# Learning an interface one mutation at a time: a minibinder on a winged helix-turn-helix domain

The target is a winged helix-turn-helix domain-containing protein from Nocardioides sp., possibly one domain of a longer chain. Proteins with this fold commonly bind DNA.

Target sequence: MPTPARTDLPPAVERAIDILGNRVRVAILRSLVVEGPASRSELSARLNLSASLLQAHLRRLTEFGAITQDPAGTRSDHRKRVYHARRKDVDQLLNALVSAFQQ

The binder is a 91-residue minibinder.

Starting binder sequence: SEALARELRRRGEELARLMYEHGLDALGRDFWGTFTAVMELRDAYATGEVEPDDDPAVAIASFEREAMRLLEQGEREFRRAVARQRRRRGQ

A model of the two together, with the target as the first chain:
């Protein structure tokens, strides 16, 4: 498994680096936090990202718990689903990185 | 196809490894983080974990094509970055 040079970092810090160490994922999270909730098509327009690339990153962010979708029981059409940043979880990612400098 | 997916993974792993070996950690994390996200979604369609809007085969092919695009782009970025390193180091 390819990995960069390692130090002994706590698991929470490693997870934050994995999620936030990718420019596209940071851009998605920032857009949802700063510009507000959005459908996949709105995010594609905001960020000028292909549908495929966006879908892959949204799945990863959803699985991590950094974002959520409108309830599945009210909308089945993926184009109508709206994504929200889970602000507490985004803050936790950021705080994990800060903690690496504070001992 | 599964044979194509295996080859795409091999190429992706090799490119990320090369990026890291050359100290291009930011480039490597951007490439690998995107590449693995694409291949994992491809796999989710292939196993039926996620149902696509269209035929599963169309979805799988779409993400395999995206992975190929990422490899081509990553290879170009790698070559440019290595060339920049060699000029700075005088090798």
């Amino acid at each position: 498994m390819p990995t960069p040079a390692r130090t002994d970092l706590p698991p929470a810090v490693e997870r934050a680096i994995d999620i936030l160490g990718n420019r596209v994922r940071v851009a998605i999270l920032r857009s949802l936090v700063v510009e507000g909730p959005a459908s996949r098509s709105e995010l594609s327009a905001r960020l000028n990202l292909s549908a495929s690339l966006l879908q892959a990153h949204l799945r990863r962010l959803t699985e991590f718990g950094a974002i959520t979708q409108d309830p599945a029981g009210t909308r089945s059409d993926h184009r109508k689903r709206v994504y929200h940043a889970r602000r507490k979880d985004v803050d936790q990612l950021l705080n994990a990185l800060v903690s690496a400098f504070q001992q | 196809s599964e044979a194509l997916a295996r080859e795409l993974r091999r190429r992706g792993e090799e490119l990320a490894r090369l990026m890291y070996e050359h100290g291009l950690d930011a480039l490597g994390r951007d490439f690998w983080g995107t590449f693995t996200a694409v291949m994992e979604l491809r796999d989710a369609y292939a196993t039926g974990e996620v149902e696509p809007d269209d035929d599963p085969a169309v979805a799988i092919a779409s993400f395999e094509r995206e992975a190929m695009r990422l490899l081509e782009q990553g290879e170009r970025e790698f070559r440019r970055a290595v060339a920049r390193q060699r000029r700075r180091r005088g090798q």

The site on the target combines a loop near its start (P2, T3, P4), a helical stretch around I17 to R25 interrupted by N22, and a second region from S50 to R60, with R40, H78 and R79 nearby. It is rich in arginine, but also offers small and polar residues such as A56, S52, Q55 and H57. The binder covers it mostly with helix 2, while helix 1 lies over P2 and helix 3 reaches S52.

Everything here, structures and outcomes alike, is a structure prediction model's opinion of the interface; nothing was measured in a laboratory. Each candidate is compared with the template, the best design so far, and replaces it only if it ranks better.

1. What happens if two residues near the target's first loop become leucine, Y20→L + R29→L? The candidate ranks worse, so the template stays. In the template, the binder's Y20 in helix 1 lies against P2, T3 and P4, and R29 in helix 2 rests on P4. Afterwards L20 keeps only a marginal touch on P2, and L29 one on G21. Leucine is smaller than tyrosine and lacks its aromatic ring, which may explain the lost coverage, but the two mutations are not separated.

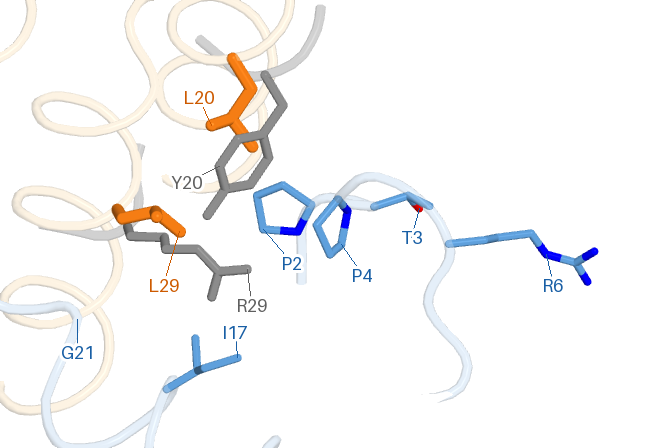
Close-up of Y20→L and R29→L, with the old side chains gray, the new ones orange and target residues including P2, T3, P4 and G21 blue. Each close-up shows one of several predicted models, with close polar atoms joined by dashes; only those that persist from model to model count as bonds in the text.

2. Can an acid in the middle of helix 2 be one carbon shorter, E40→D? This candidate is predicted to strengthen binding and becomes the template. E40 forms a salt bridge with the target's R60 but also sits near the target's E63, which has the same charge. D40 keeps the salt bridge without that unfavorable neighbor, and the binder's D53 gains a salt bridge with R40. The shorter side chain probably holds its charge farther from E63.

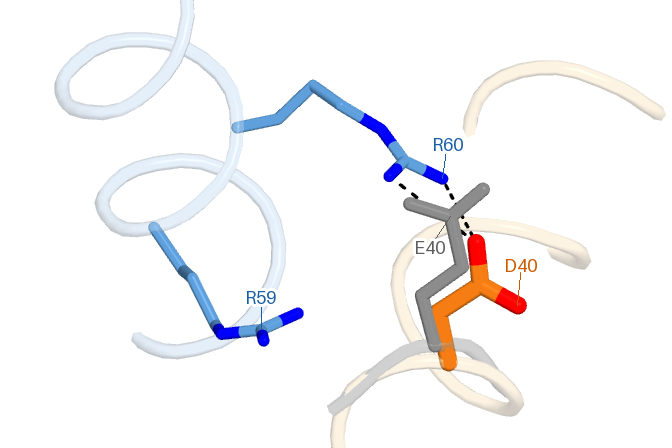
Close-up of E40→D beside the target's R59 and R60.

3. How much of a leucine in helix 2 is needed, if L41→A trims it to a single methyl group? The calculation sees hardly any difference, and the template stays. L41 covers the target's Q55, A56 and R59, whereas A41 touches only A56. Y45 also loses its hydrogen bond to Q55. Elsewhere, A44 moves onto R59, and D54 takes over from D53 in the salt bridge with R40. These new contacts may offset the losses.

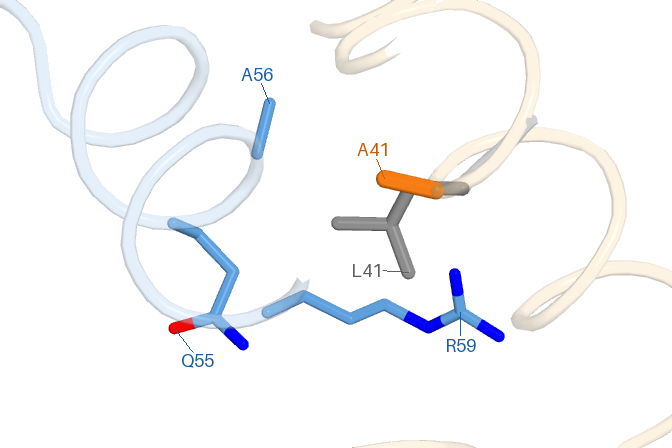
Close-up of L41→A beside the target's Q55, A56 and R59.

4. What if a neighboring alanine gives up even its methyl group, A37→G? The model ranks this candidate far worse, and it is not kept. A37 sits against the target's A56, a contact that nearly vanishes with G37. Backbone hydrogen bonds from G33 to R25 and from T36 to R60 disappear too, as does D40's salt bridge with R60. Glycine makes a helix more flexible, so the damage may spread through helix 2 rather than stop at one methyl.

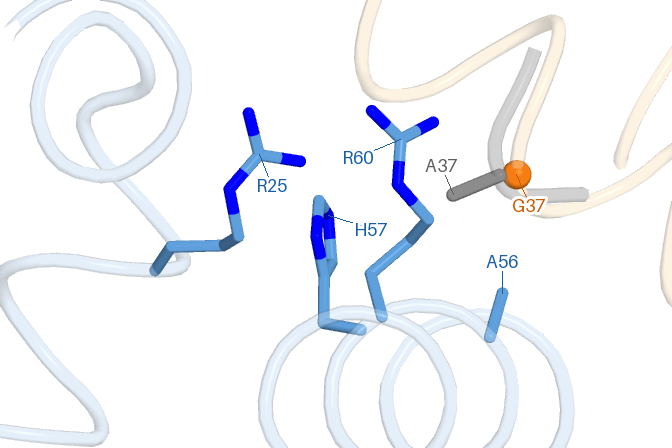
Close-up of A37→G with the target's R25, A56, H57 and R60.

5. Arginines are close by, so could the same position carry an acid, A37→E? The predicted effect is strongly negative, and the template is unchanged. A37 makes a small, nonpolar contact with A56. With E37, the model no longer settles on a trustworthy placement of the binder, so there are no new contacts to interpret. A plausible reason is that glutamate is too large and too polar for a spot facing alanine.

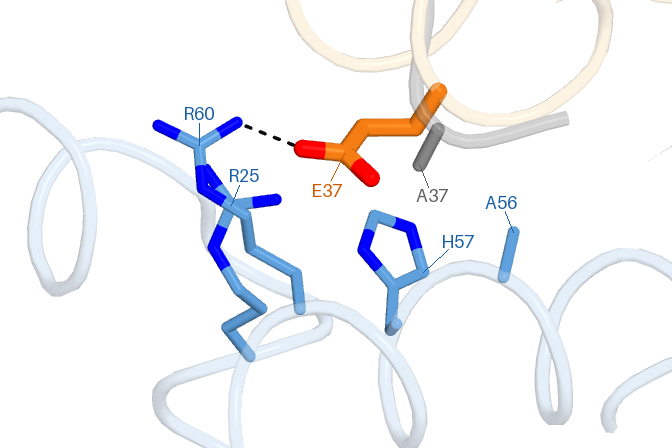
Close-up of A37→E with the target's R25, A56, H57 and R60.

6. Might a large aromatic do better there, with a second change farther along the helix, A37→W + Y45→H? This candidate is strongly disfavored by the calculation, and the template stays. Before the change, A37 touches A56 and Y45 hydrogen-bonds to Q55. Afterwards the binding pose is too uncertain to read. Tryptophan's bulk is a likely problem against A56, but the pair does not show how much Y45→H contributes.

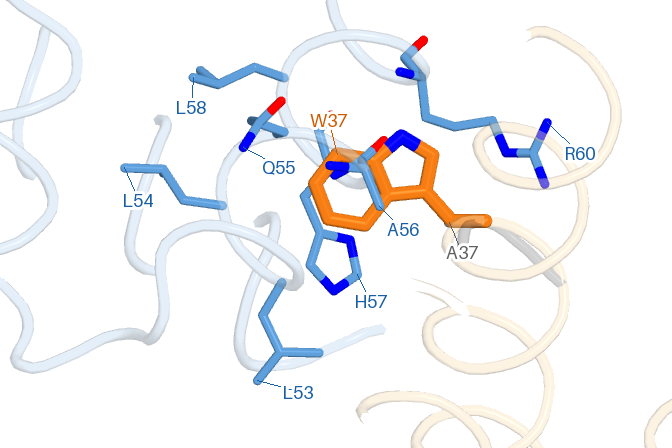
Close-up of A37→W, laid onto the template's pose, with target residues including Q55, A56, H57 and R60.

7. Does removing a whole side chain from helix 1 matter, as in R17→G? The model sees almost no change, and the template stays. The template's R17 only grazes the target's P2, and G17 does the same. The simplest inference is that a long, charged side chain that makes so little contact has little to lose.

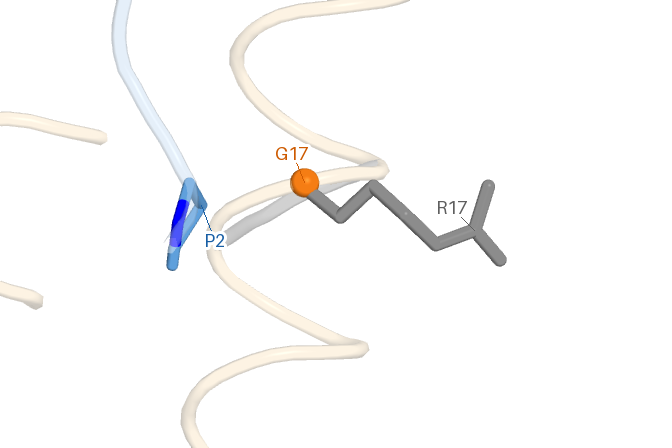
Close-up of R17→G near the target's P2.

8. What does a negative charge do in place of a hydroxyl in helix 2, T34→D? The candidate is more likely to bind, by the model, and becomes the template. T34 hydrogen-bonds to the target's N22 and H57 and rests on H57. D34 keeps both hydrogen bonds and now lies against L53, while A37 reaches R60 and V38 reaches L53. There are costs: E13 loses its contact with P2, and D30 loses two hydrogen bonds, to N22 and to the backbone of R23. Aspartate's charge may make its hydrogen bonds stronger than threonine's.

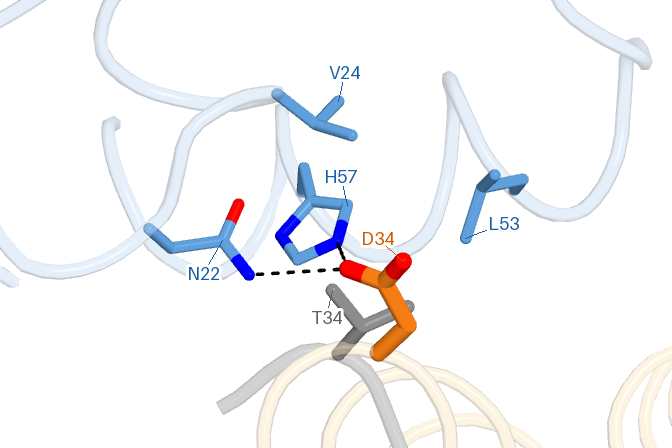
Close-up of T34→D with the target's N22, V24, L53 and H57.

9. Can an acid in helix 3 be exchanged for an oily side chain, E66→M? The ranking barely moves, so the template stays. E66 hydrogen-bonds to the target's S50 and rests on S52; M66 keeps only the S52 contact, since its side chain is a poor hydrogen-bonding partner. D25 and R29 gain contact with P4 and D30 regains a backbone hydrogen bond to N22, while A37 loses R60 and V38 loses L53. Those shifts may roughly cancel.

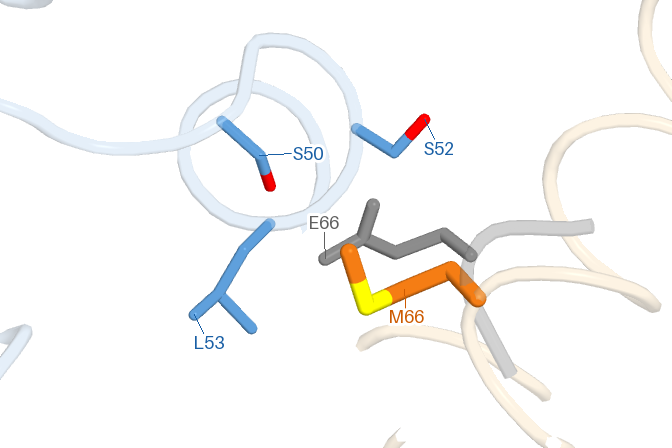
Close-up of E66→M with the target's S50, S52 and L53.

10. What if two acids facing arginines lose their charge together, D40→A + E49→Q? This candidate is predicted to weaken binding, and the template stays. D40 has a salt bridge with the target's R60, and E49 one with R59. A40 makes no lasting contact, Q49 only brushes R59, and D53's salt bridge with R40 goes as well. Losing negative charge beside arginines is a reasonable explanation, though the two mutations cannot be ranked against each other.

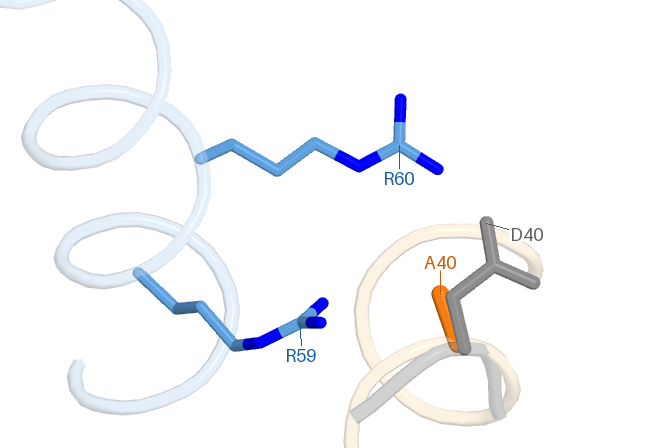
Close-up of D40→A with the target's R59 and R60.

11. Could two polar side chains near the start of helix 2 replace an acid and a glycine, D30→N + G33→S? The calculation favors this candidate, and both mutations enter the template. D30 has a salt bridge with the target's R23, while G33 only skims N22 and H57. N30 gives up the salt bridge but hydrogen-bonds to the backbone of R23 and still rests on it. S33 hydrogen-bonds to N22, T36 regains a backbone hydrogen bond to R60, and D40 lies closer against R60. Serine brings a polar group that glycine lacks, which may help, but the gain belongs to the pair.

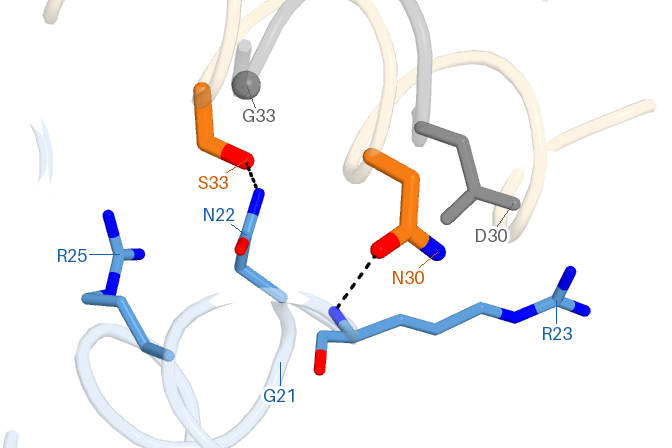
Close-up of D30→N and G33→S with the target's G21, N22, R23 and R25.

12. How does the surface respond to a positive charge in helix 2 and a shortened side chain in helix 3, L41→K + E66→A? The candidate ranks far worse, and the template stays. L41 covers Q55, A56 and R59, and E66 hydrogen-bonds to S50 while touching S52. Now the model gives no dependable arrangement of the two proteins. Lysine near the target's R59 would put like charges together, a probable difficulty, but E66→A may share the blame.

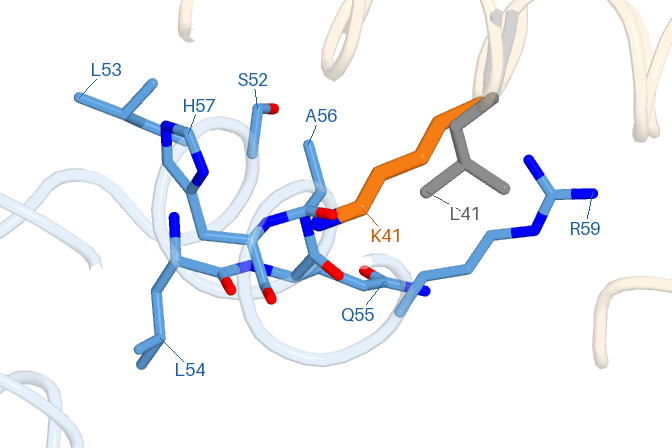
Close-up of L41→K, laid onto the template's pose, with target residues including Q55, A56 and R59.

13. Can the edge of helix 1 gain something from a greasy residue, R17→I? The predicted effect is close to nil, and the template stays. R17 only grazes P2, while I17 settles against it more fully. The extra contact fits isoleucine's nonpolar nature, yet it evidently counts for little in the ranking.

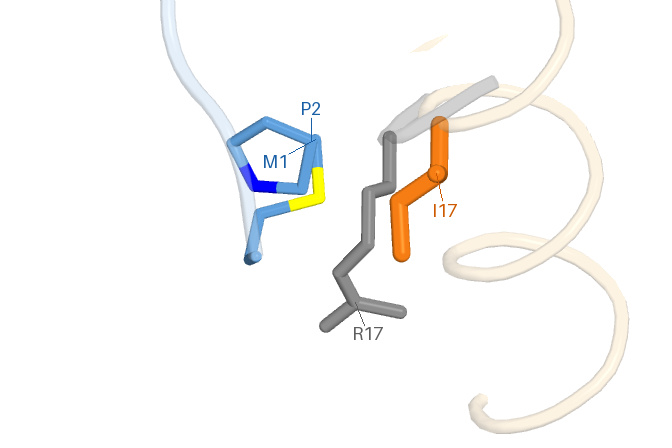
Close-up of R17→I with the target's M1 and P2.

14. What if helix 1 swaps charge while a loop gains a large aromatic, E13→R + V50→W? By the model this is roughly a tie, and the template stays. E13 and V50 make only slight contact, with P2 and R59 respectively, and neither R13 nor W50 holds a steady one. L41 also loses its contact with R59, and D53 its salt bridge with R40. The contacts do not explain why these losses leave the ranking level.

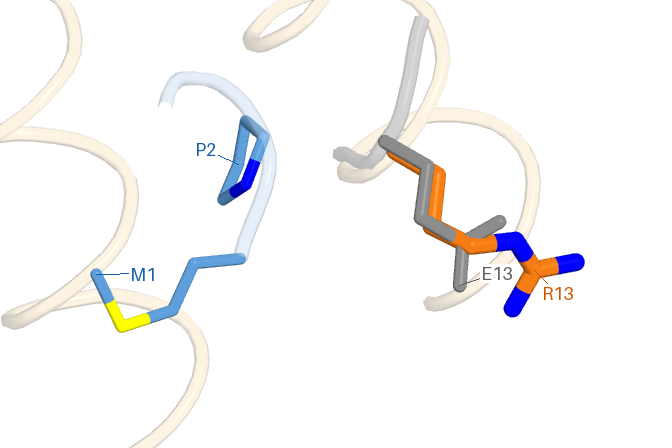
Close-up of E13→R with the target's M1 and P2.

15. If alanine is one way to shrink the leucine in helix 2, what about removing the side chain altogether, L41→G? The candidate is less likely to bind, by the model, and the template stays. L41's contacts with Q55, A56 and R59 dwindle to a faint one with R59. F63 reaches A56 and E66 reaches L53, but E49 comes near the like-charged E63. N30 and T36 lose their hydrogen bonds to R23 and R60, and A37 leaves R60. Glycine offers no side chain to cover the surface and may loosen the helix.

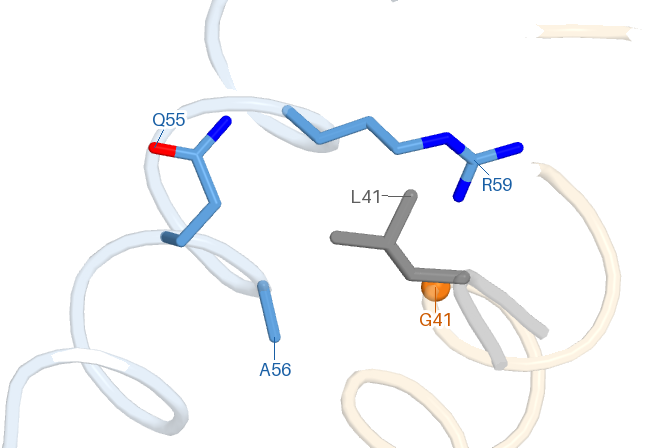
Close-up of L41→G with the target's Q55, A56 and R59.

16. Would more nonpolar surface help at two helix 2 positions, N30→L + L41→F? The model's answer is a marked drop in rank, and the template stays. N30 hydrogen-bonds to the backbone of R23, and L41 covers Q55, A56 and R59. With both changed, no reliable pose emerges. Leucine cannot replace asparagine's hydrogen bond, and phenylalanine may be too bulky, but the result does not separate them.

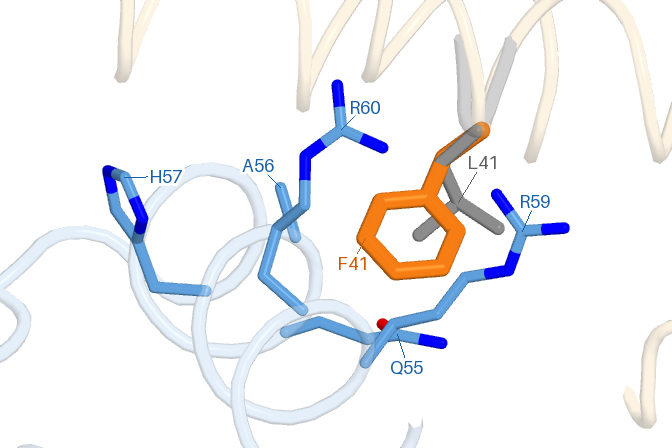
Close-up of L41→F, laid onto the template's pose, with target residues including Q55, A56, R59 and R60.

17. Does the acid at position 34 tolerate one more carbon, D34→E? This candidate is heavily disfavored by the calculation, and the template stays. D34 hydrogen-bonds to N22 and H57 and rests on L53. For E34 the model cannot place the binder with any certainty. Since the charge is the same, the longer side chain is the likely trouble.

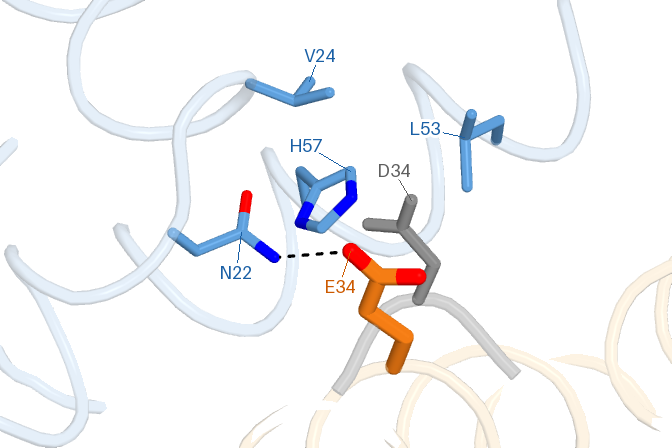
Close-up of D34→E with the target's N22, V24, L53 and H57.

18. Does the acid in helix 3 need its charge, or will a neutral side chain of similar size do, E66→Q? The two rank about level, so the template stays. E66 hydrogen-bonds to S50 and touches S52. Q66 keeps both contacts, adds a hydrogen bond to S52 and reaches L53, while A37 loses R60. Serine can hydrogen-bond with either side chain, so the charge itself may matter little here.

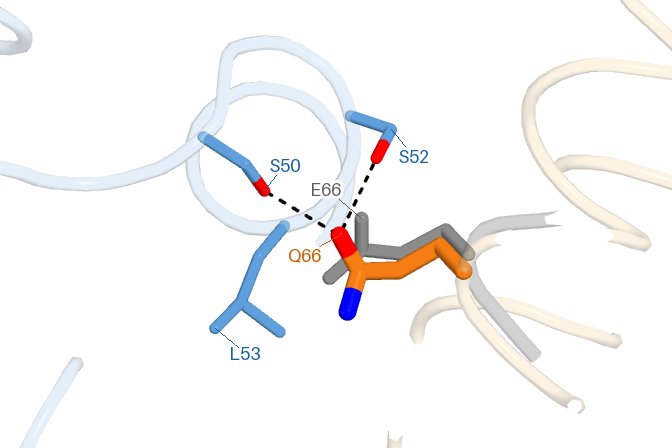
Close-up of E66→Q with the target's S50, S52 and L53.

The best design overall is therefore the template carrying E40→D, T34→D, D30→N and G33→S. It is predicted to be far better than the starting design.

Final binder sequence: SEALARELRRRGEELARLMYEHGLDALGRNFWSDFTAVMDLRDAYATGEVEPDDDPAVAIASFEREAMRLLEQGEREFRRAVARQRRRRGQ

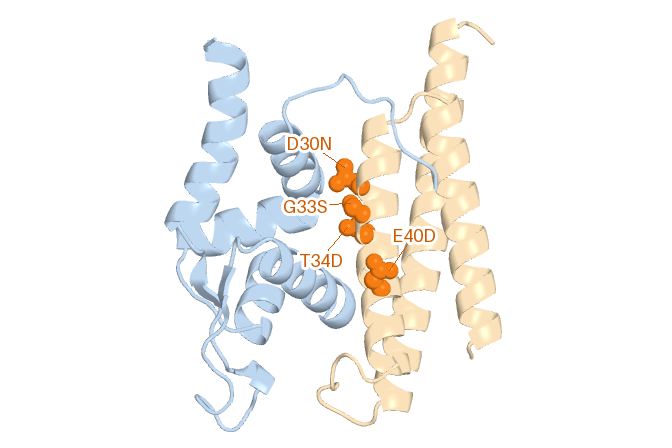
The whole final complex, with the target pale blue, the binder pale orange and the side chains that differ from the start shown as orange spheres.

What does this target want from a binder? The predictions favor a helix 2 that fits closely and answers the target's arginines with well-placed acids. Position 40 favors a short acid, aspartate, which pairs with R60 and stays clear of E63; removing its charge together with that of E49 is predicted to hurt. Position 34 also favors aspartate, reaching N22 and H57, but not the longer glutamate. Near R23 and N22, asparagine at 30 with serine at 33 is a favorable pair, though their shares are unknown.

Position 37, facing A56, calls for alanine: glycine and glutamate are each strongly disfavored, as is tryptophan in its one paired test. Position 41 wants a modest nonpolar side chain. Leucine and alanine rank alike and glycine worse, while lysine and phenylalanine appear only in pairs that fail badly in the model. In helix 1, Y20 covers the P2 to P4 loop, and replacing it along with R29 is unfavorable.

Other places are forgiving. Position 17 accepts glycine or isoleucine, and position 66 accepts methionine or glutamine, with little predicted change. The model's advice, then, is to keep helix 2 snug, match side-chain length as carefully as charge, and avoid bulk, flexibility or misplaced charge where the helix meets A56.